Engineer: The target is a barstar (barnase inhibitor) domain-containing protein from Streptomyces, possibly just one domain of it: MQTSTHSIRPLSASETVPASAKEILGTRCRTNIDLYAEWASVLGFPAWFGHNWTAFEDCLRTLADGSGPVTIVLRNAALLLEDEGPRELGVFLDILESNAFGLLLLDDSACDLGRLARRVTAAGFSLSALAEG

The starting minibinder is: SVKVLTLEEARNSSAEEVGLTEEDFEELLSFADDFESLTREDADETPDGRYIVDALVFETNGEWIVVDLVLDEDLEIVLEFEPWGSAN

Modelled complex:
Amino acid sequence: MQTSTHSIRPLSASETVPASAKEILGTRCRTNIDLYAEWASVLGFPAWFGHNWTAFEDCLRTLADGSGPVTIVLRNAALLLEDEGPRELGVFLDILESNAFGLLLLDDSACDLGRLARRVTAAGFSLSALAEG
Amino acid sequence: SVKVLTLEEARNSSAEEVGLTEEDFEELLSFADDFESLTREDADETPDGRYIVDALVFETNGEWIVVDLVLDEDLEIVLEFEPWGSAN
């Protein structure tokens, strides 16, 4: 039986979101700066958190080391870094993938999720590989 | 493993062959038929040199299929079906 806690994939209509899951709003993650603030607020990054990708990765790694895995659900997922280019999206995905973080993606329609999938592929990532973790 | 079909090949296929419900397959073909007069400027270029105009994601039986609408060298749409994963 194959399962993965590190997948980056859509959340199925049949799946129940755990009560302990952290919800992150894509509407607040359109730029890298907004993303840093939203994630820091939701996940409780320390006050000294520098708003840059290196510090972001360090905070995520520290969180996982201290608390264990956190289930993250991204709502309005198509808006993730939508105001940034594919390079920024790629850095974000690389950080999650390299540190075995999973992300469950929610959006309203096939087309909205398709738009995100298109951007992920343009950033150089394999959708199936991300889902496998 | 990506399944690749021209629009003509897709119209002659079945939803089952591509892992979709009949309703979703009809939605896909209707969506793809709406594009006209495309150029590469209408698409996003991937690092491996494909030009993606748009995409749809469908869920069937706990599995997600991404369908990319990709321009071929004649600027015609080709459908690429790629799994994105499955629920536990």

Analyst: All structures and binding effects here are computational predictions, with no experimental measurements behind them.

Engineer: Can you tell me whether the replacement V2I makes this a weaker binder?

Analyst: Not weaker, just about equivalent in the prediction. Neither valine nor isoleucine makes steady contact with the target from this binder loop, although the binder's Asp42 gains a backbone hydrogen bond to target Arg118. The starting design remains the reference, the best so far, on which each candidate is built.

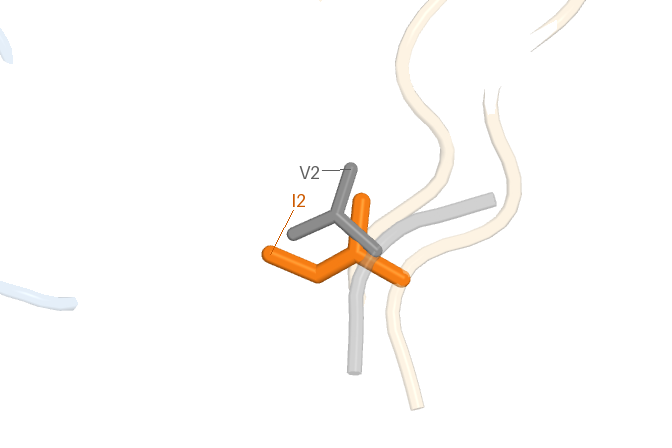
V2I, with no target residue near enough to draw; close-ups show the old side chain in gray, the new in orange and target residues in blue. Each close-up shows one of several predicted models, with close polar atoms joined by dashes; a bond that most other predictions lack is treated as absent in the text.

Engineer: Does L56T+E82N reduce binding to the target?

Analyst: Yes, it reduces predicted binding. The binder's Leu56 rests against target Ala110 and Cys111, and its Glu82 against target Leu127. The candidate cannot be placed with confidence, so its contacts are unknown. Both new side chains are shorter and may cover less surface, but their effects can't be separated.

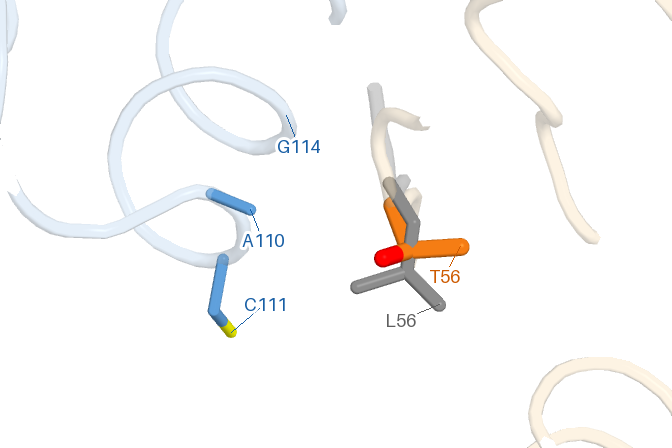
L56T beside target Ala110, Cys111 and Gly114.

Engineer: Does E45L+E82L compromise binding relative to the reference?

Analyst: No, it roughly matches it in the model. The binder's Glu45 only grazes target Ala122, while Glu82 lies against target Leu127, and neither leucine keeps a steady contact. Those contacts seem dispensable in this design, and the added hydrophobic surface finds no partner. The reference stands.

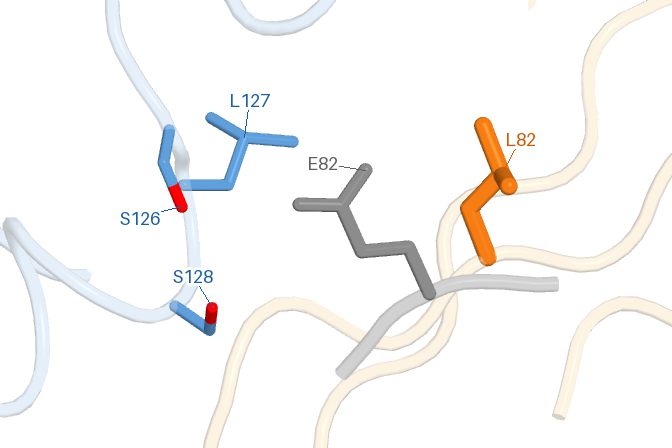
E82L near target Ser126, Leu127 and Ser128.

Engineer: Would F31W+V57E make it a weaker binder?

Analyst: Yes, a far weaker one by prediction. In the reference, the binder's helical Phe31 meets target Cys111. Its strand residue Val57 packs against target Leu113 and shares a backbone-to-backbone hydrogen bond with Ala110. No reliable arrangement emerges for the candidate. A charge against that leucine could be costly, though the larger ring at 31 may also contribute.

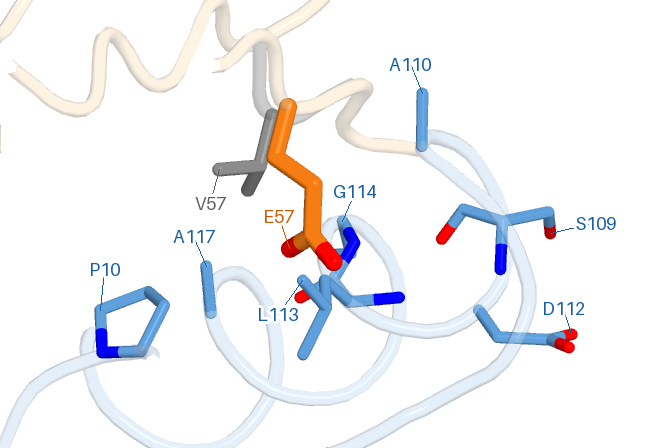
V57E, with the variant laid onto the earlier design's pose, near target Ala110, Leu113 and Gly114.

Engineer: Does F31V+V66Y reduce binding?

Analyst: Yes, predicted binding falls sharply. Besides replacing Phe31 again, this alters the binder's Val66, a strand residue lying against target Ala117 and Leu127. The model finds no convincing docked position. Tyrosine may be too big for that space, but both candidates that lose Phe31 fare badly, so the cause stays open.

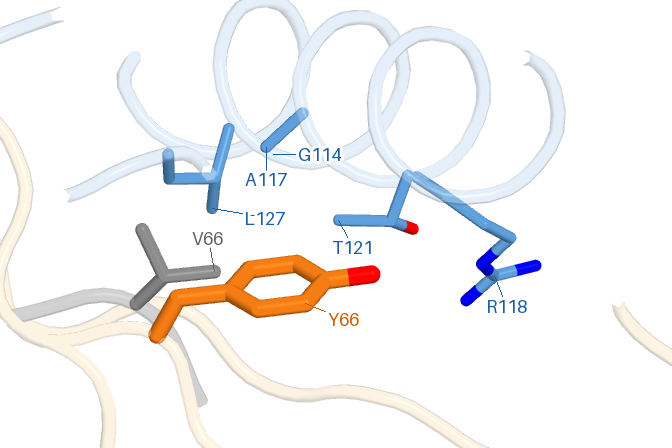
V66Y among target Ala117, Arg118, Thr121 and Leu127.

Engineer: Does V53L compromise binding against the reference?

Analyst: No, the prediction is about level, and the reference is unchanged. This binder strand position hydrogen-bonds to target Arg118 through its backbone, with either valine or leucine. A main-chain contact can survive a similar side chain, which probably explains the tolerance.

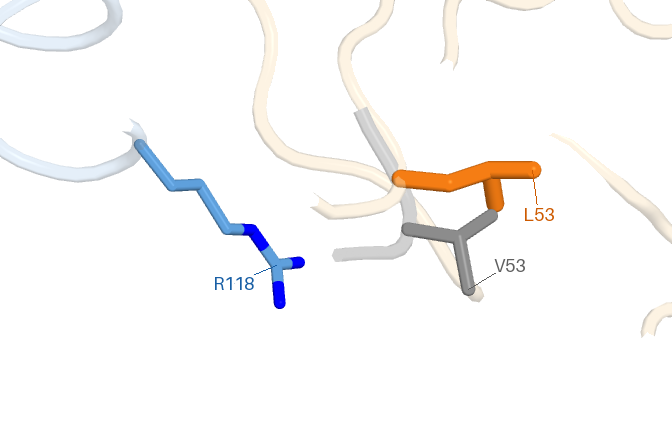
V53L next to target Arg118.

Engineer: I wonder whether K3L+D68V weakens the binder.

Analyst: It is predicted to be far stronger, in fact, and becomes the reference. Binder position 3, in the first strand, has no steady target contact before or after. Asp68 has none either, whereas Val68 lightly touches target Thr121 and Leu127. The binder's Asp44 gains packing with target Ala122, and its Ala55 shifts from Gly114 to Ala117. Binder Ile52 loses its packing with target Arg118, and Glu59 its hydrogen bond to Ser12.

Removing a charge beside a largely nonpolar patch may let the sheet settle better, and valine suits a strand. Still, neither replacement is tested alone, so the credit belongs to the pair.

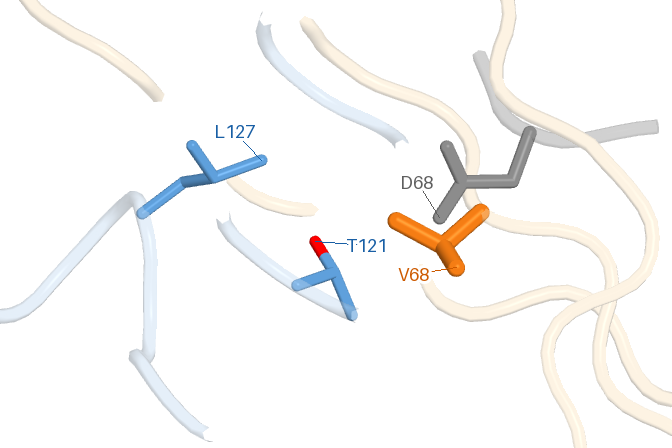
D68V facing target Thr121 and Leu127.

Engineer: Does A10V+E76N reduce binding?

Analyst: No, modelled binding holds. Position 10 in the binder's first helix and position 76 in its last strand make no steady target contact in either form, so little changes at the interface. Neither replacement is kept.

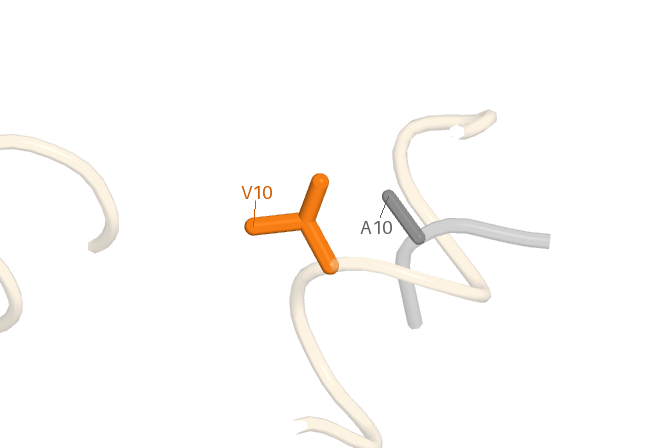
A10V, with no target residue close enough to show.

Engineer: Does N61D compromise binding relative to the reference?

Analyst: Yes, the prediction is plainly worse. This binder loop position has no steady target contact as asparagine or aspartate, and the binder's Glu59 even gains a hydrogen bond to the backbone of target Ala13. The contacts don't explain the loss.

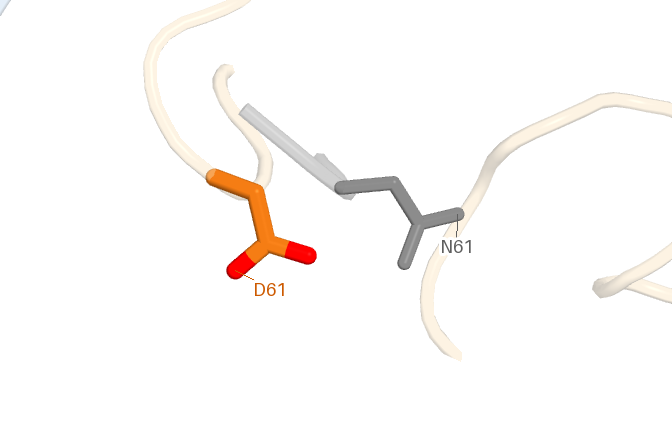
N61D, with no target residue within drawing range.

Engineer: Is the binder any weaker with W84Y?

Analyst: Yes, much weaker in the prediction. From the binder's last strand, Trp84 hydrogen-bonds to the backbone of target Ile8 and nestles among Arg9, Pro10, Leu105, Ala117 and Leu127. Tyrosine merely brushes target Glu132. The binder's Glu82 also loses its hydrogen bonds to the backbone of target Leu127 and Ser128, and Val57 its packing with Gly114.

New contacts from binder Thr46 to target Thr121 and from Glu59 to Ser12 don't compensate. The pocket appears to need tryptophan's broad double ring and well-placed NH donor, which tyrosine cannot reproduce.

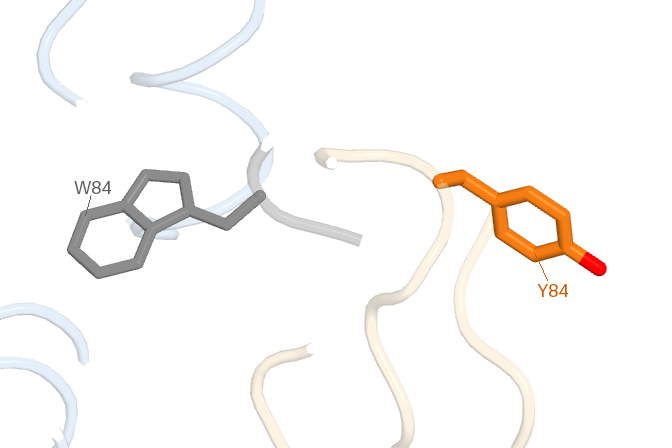
W84Y, with the old binder laid onto the new pose and no target residue near enough to draw.

Engineer: Does P83R+A87K reduce binding to the target?

Analyst: No, binding is expected to hold, and the reference stays. The binder's Pro83 packs against target Ser128, while arginine only skims Leu127, Ser128 and Ala131. In the binder's tail, Ala87 shares a backbone hydrogen bond with target Ala13, whereas lysine just grazes Thr3. New contacts may offset these losses: binder Glu59 packs against target Ala13 and bonds to its backbone, and Trp64 bonds to the backbone of Leu11.

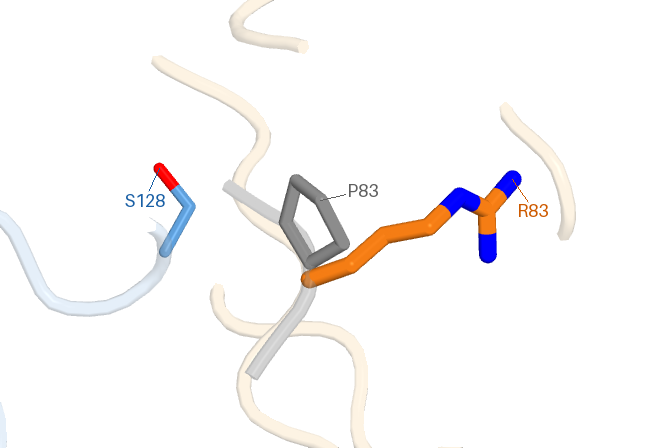
P83R beside target Ser128.

Engineer: Does T46W compromise binding?

Analyst: Yes, severely, according to the model. Thr46, on the binder's second strand, sits against target Ala122. Tryptophan reaches Arg118 as well, but the binder shifts position. Its Asp44, Pro47 and Ile52 lose their packing with target Ala122, Ala123 and Thr121, respectively, while contacts form with target Arg118, Gly114 and Ala110. The large ring probably pushes the sheet out of its fit along this target helix.

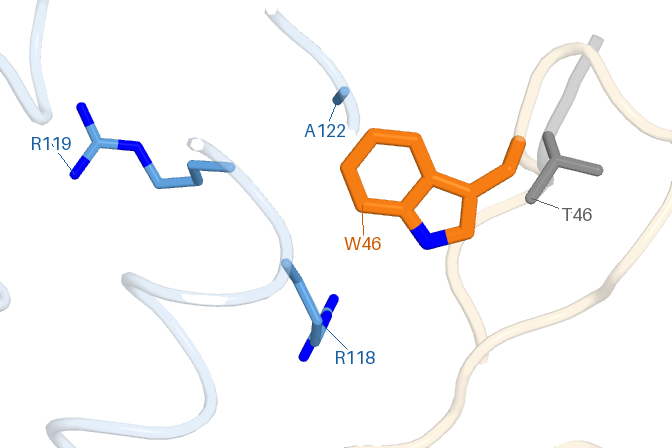
T46W, with the old binder laid onto the new pose, near target Arg118, Arg119 and Ala122.

Engineer: Can you tell me whether V2I+D44E gives a weaker binder?

Analyst: Yes, a far weaker predicted binder. Binder position 2 loses only a faint touch on target Ser128. Asp44, on the second strand, forms a salt bridge with target Arg118 and packs against Ala122, but glutamate keeps just the packing. Binder Val53 also loses its bond to Arg118 and Ala55 its contact with Ala117, although Glu59 gains a backbone partner in target Ala13.

Since V2I is neutral in the starting design, D44E is the likelier cause. An extra methylene may misplace an otherwise suitable charge.

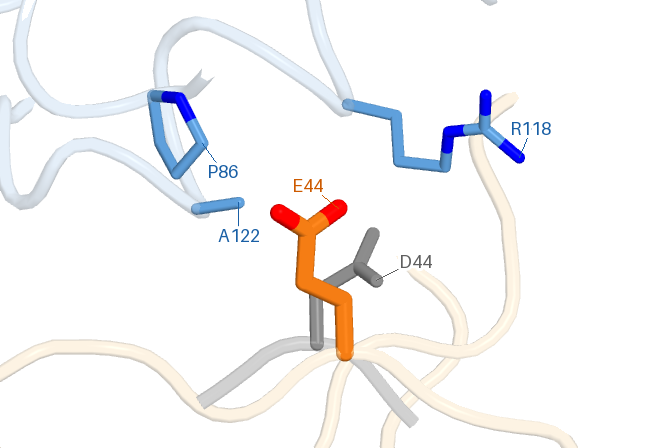
D44E near target Pro86, Arg118 and Ala122.

Engineer: Does E23A reduce binding?

Analyst: No, computed binding is about the same. This position in the binder's second helix has no steady target contact either way, and alanine sits comfortably in helices. It isn't carried forward.

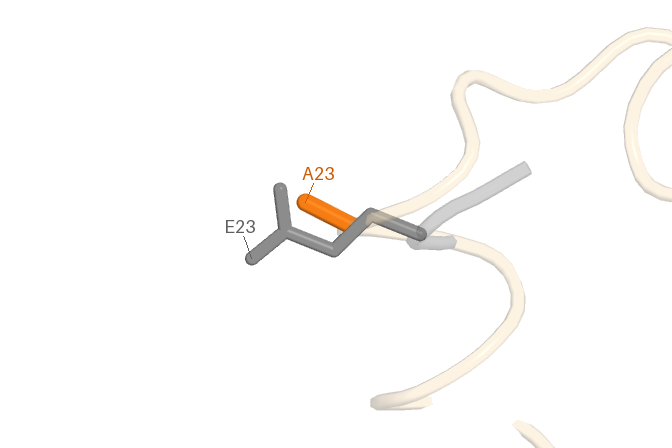
E23A, with no target residue close enough to draw.

Engineer: Does E45V+E82I compromise binding relative to the reference?

Analyst: Yes, heavily, in the prediction. Binder position 45 grazes target Ala122 before and after. Glu82, however, hydrogen-bonds to the backbone of target Leu127 and Ser128 in this reference, and isoleucine can only lean against them. Packing also disappears between binder Ala55 and target Ala117, and between binder Pro83 and target Ser128.

The lost hydrogen bonds are a plausible cause, though not isolated. The starting design lacks them, which could explain why it tolerates leucine at 82.

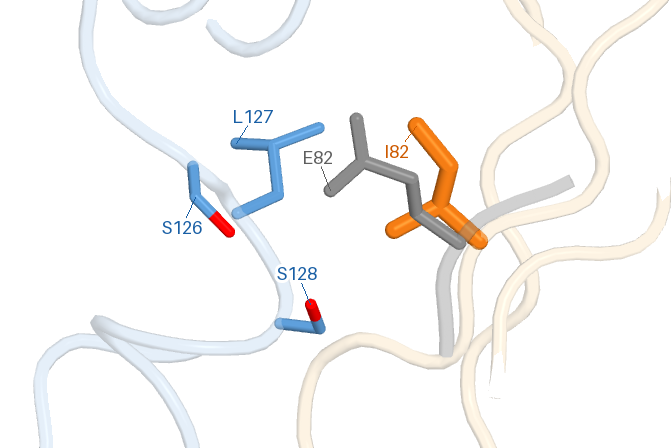
E82I against target Ser126, Leu127 and Ser128.

Engineer: Would E59G make this a weaker binder?

Analyst: Yes, far weaker by prediction, with no dependable model of the complex. The binder's Glu59 only brushes target Ala13 in the reference, too little to explain so large a drop. Glycine may loosen the strand, and it also removes a side chain that hydrogen-bonds to this target loop in several related designs.

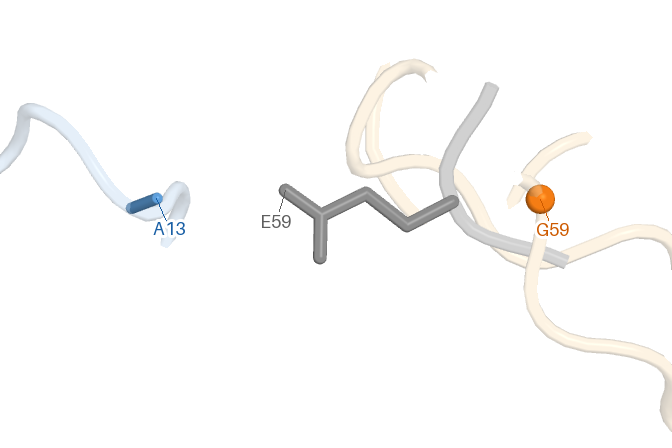
E59G, with the variant laid onto the earlier design's pose, beside target Ala13.

Engineer: Does V66A reduce binding to the target?

Analyst: No, it increases predicted binding, and this candidate becomes the reference. The binder's Val66 packs against target Ala117 and Leu127, while alanine only just reaches Leu127. Binder Glu59 gains a hydrogen bond to the backbone of target Ala13, and Pro83 loses its packing with Ser128. A smaller side chain may relieve crowding and let its neighbors seat better, which would also fit the poor result of the candidate with tyrosine here.

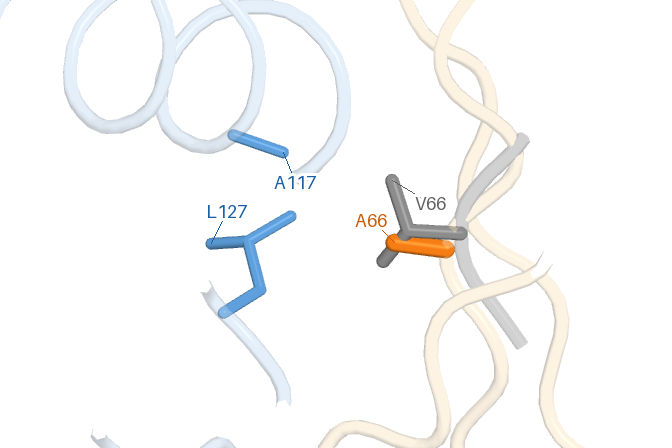
V66A opposite target Ala117 and Leu127.

Engineer: Does A55E+P83Q compromise binding against that reference?

Analyst: Yes, the modelled loss is large. Binder position 83 keeps the same faint contacts with target Leu127, Ser128 and Ala131. Ala55, in the binder's third strand, packs against target Ala117 and Arg118. Glutamate does too and adds a hydrogen bond to Thr121, but binder Trp64 loses its packing with target Ser12, and Glu82 with Leu127. Burying a larger, charged group may cost more than the new bond returns, although P83Q could share responsibility.

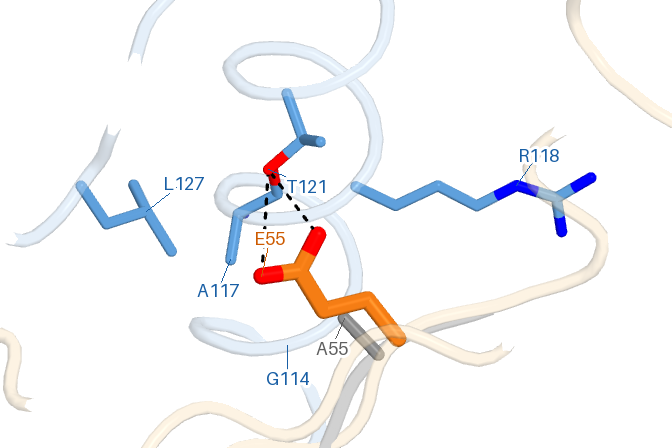
A55E among target Gly114, Ala117, Arg118 and Thr121.

Engineer: Is it a weaker binder with R40E+V68F?

Analyst: Yes, it is predicted to be weaker. Binder loop position 40 has no steady target contact with either charge. Phenylalanine at 68 turns valine's light touch into packing against target Ala117, Thr121 and Leu127. Binder Thr46 gains contact with target Thr121, and Ile52 with Arg118. However, binder Asp44 and Thr46 leave target Ala122, and Asp54 loses its salt bridge to Arg118. The ring may wedge the sheet out of position, though the charge reversal can't be excluded.

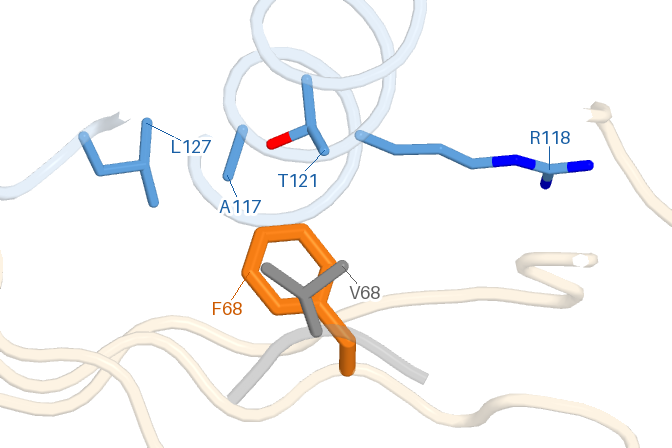
V68F near target Ala117, Arg118, Thr121 and Leu127.

Engineer: Which design is best overall?

Analyst: The one carrying K3L+V66A+D68V, which is predicted to bind far better than the start, with a confidently modelled interface. Its sequence is: SVLVLTLEEARNSSAEEVGLTEEDFEELLSFADDFESLTREDADETPDGRYIVDALVFETNGEWIAVVLVLDEDLEIVLEFEPWGSAN

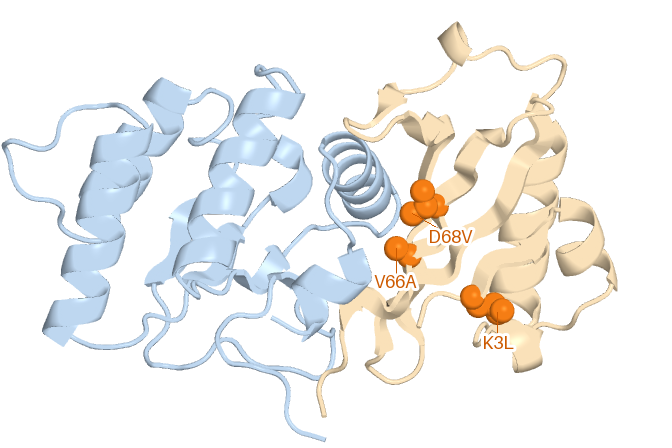
The final complex, with the target pale blue, the binder pale orange and side chains that differ from the start as orange spheres.

Engineer: What does this target want from a binder?

Analyst: The predictions favor a sheet lying closely along the target helix that carries Arg118. The binder's Asp44 and Asp54 form salt bridges with that arginine, and the backbone of position 53 hydrogen-bonds to it. Binder Thr46, Pro47 and Ile52 cover the target from Thr121 to Gly124, while Val57 covers Leu113 and Gly114.

Tryptophan is favored at binder position 84, filling the pocket around target Pro10, Leu105, Ala117 and Leu127 and bonding to the backbone of Ile8. Binder Trp64 covers target Pro10 through Ser12, plus Leu113. Glutamates at binder positions 59 and 82 supply hydrogen bonds to the target backbone at Ala13 and at Leu127 and Ser128.

Where the sheet faces target Ala117, Thr121 and Leu127, small nonpolar side chains fare best: alanine at 55 and 66, and valine at 68, which arrives together with Leu3. The predictions disfavor tryptophan at 46, glycine at 59, aspartate at 61 and tyrosine at 84. Paired replacements also caution, less decisively, against bulk at 66 or 68, charge at 55 or 57, a longer acid at 44, and losing Phe31, Leu56 or the hydrogen bonds of Glu82.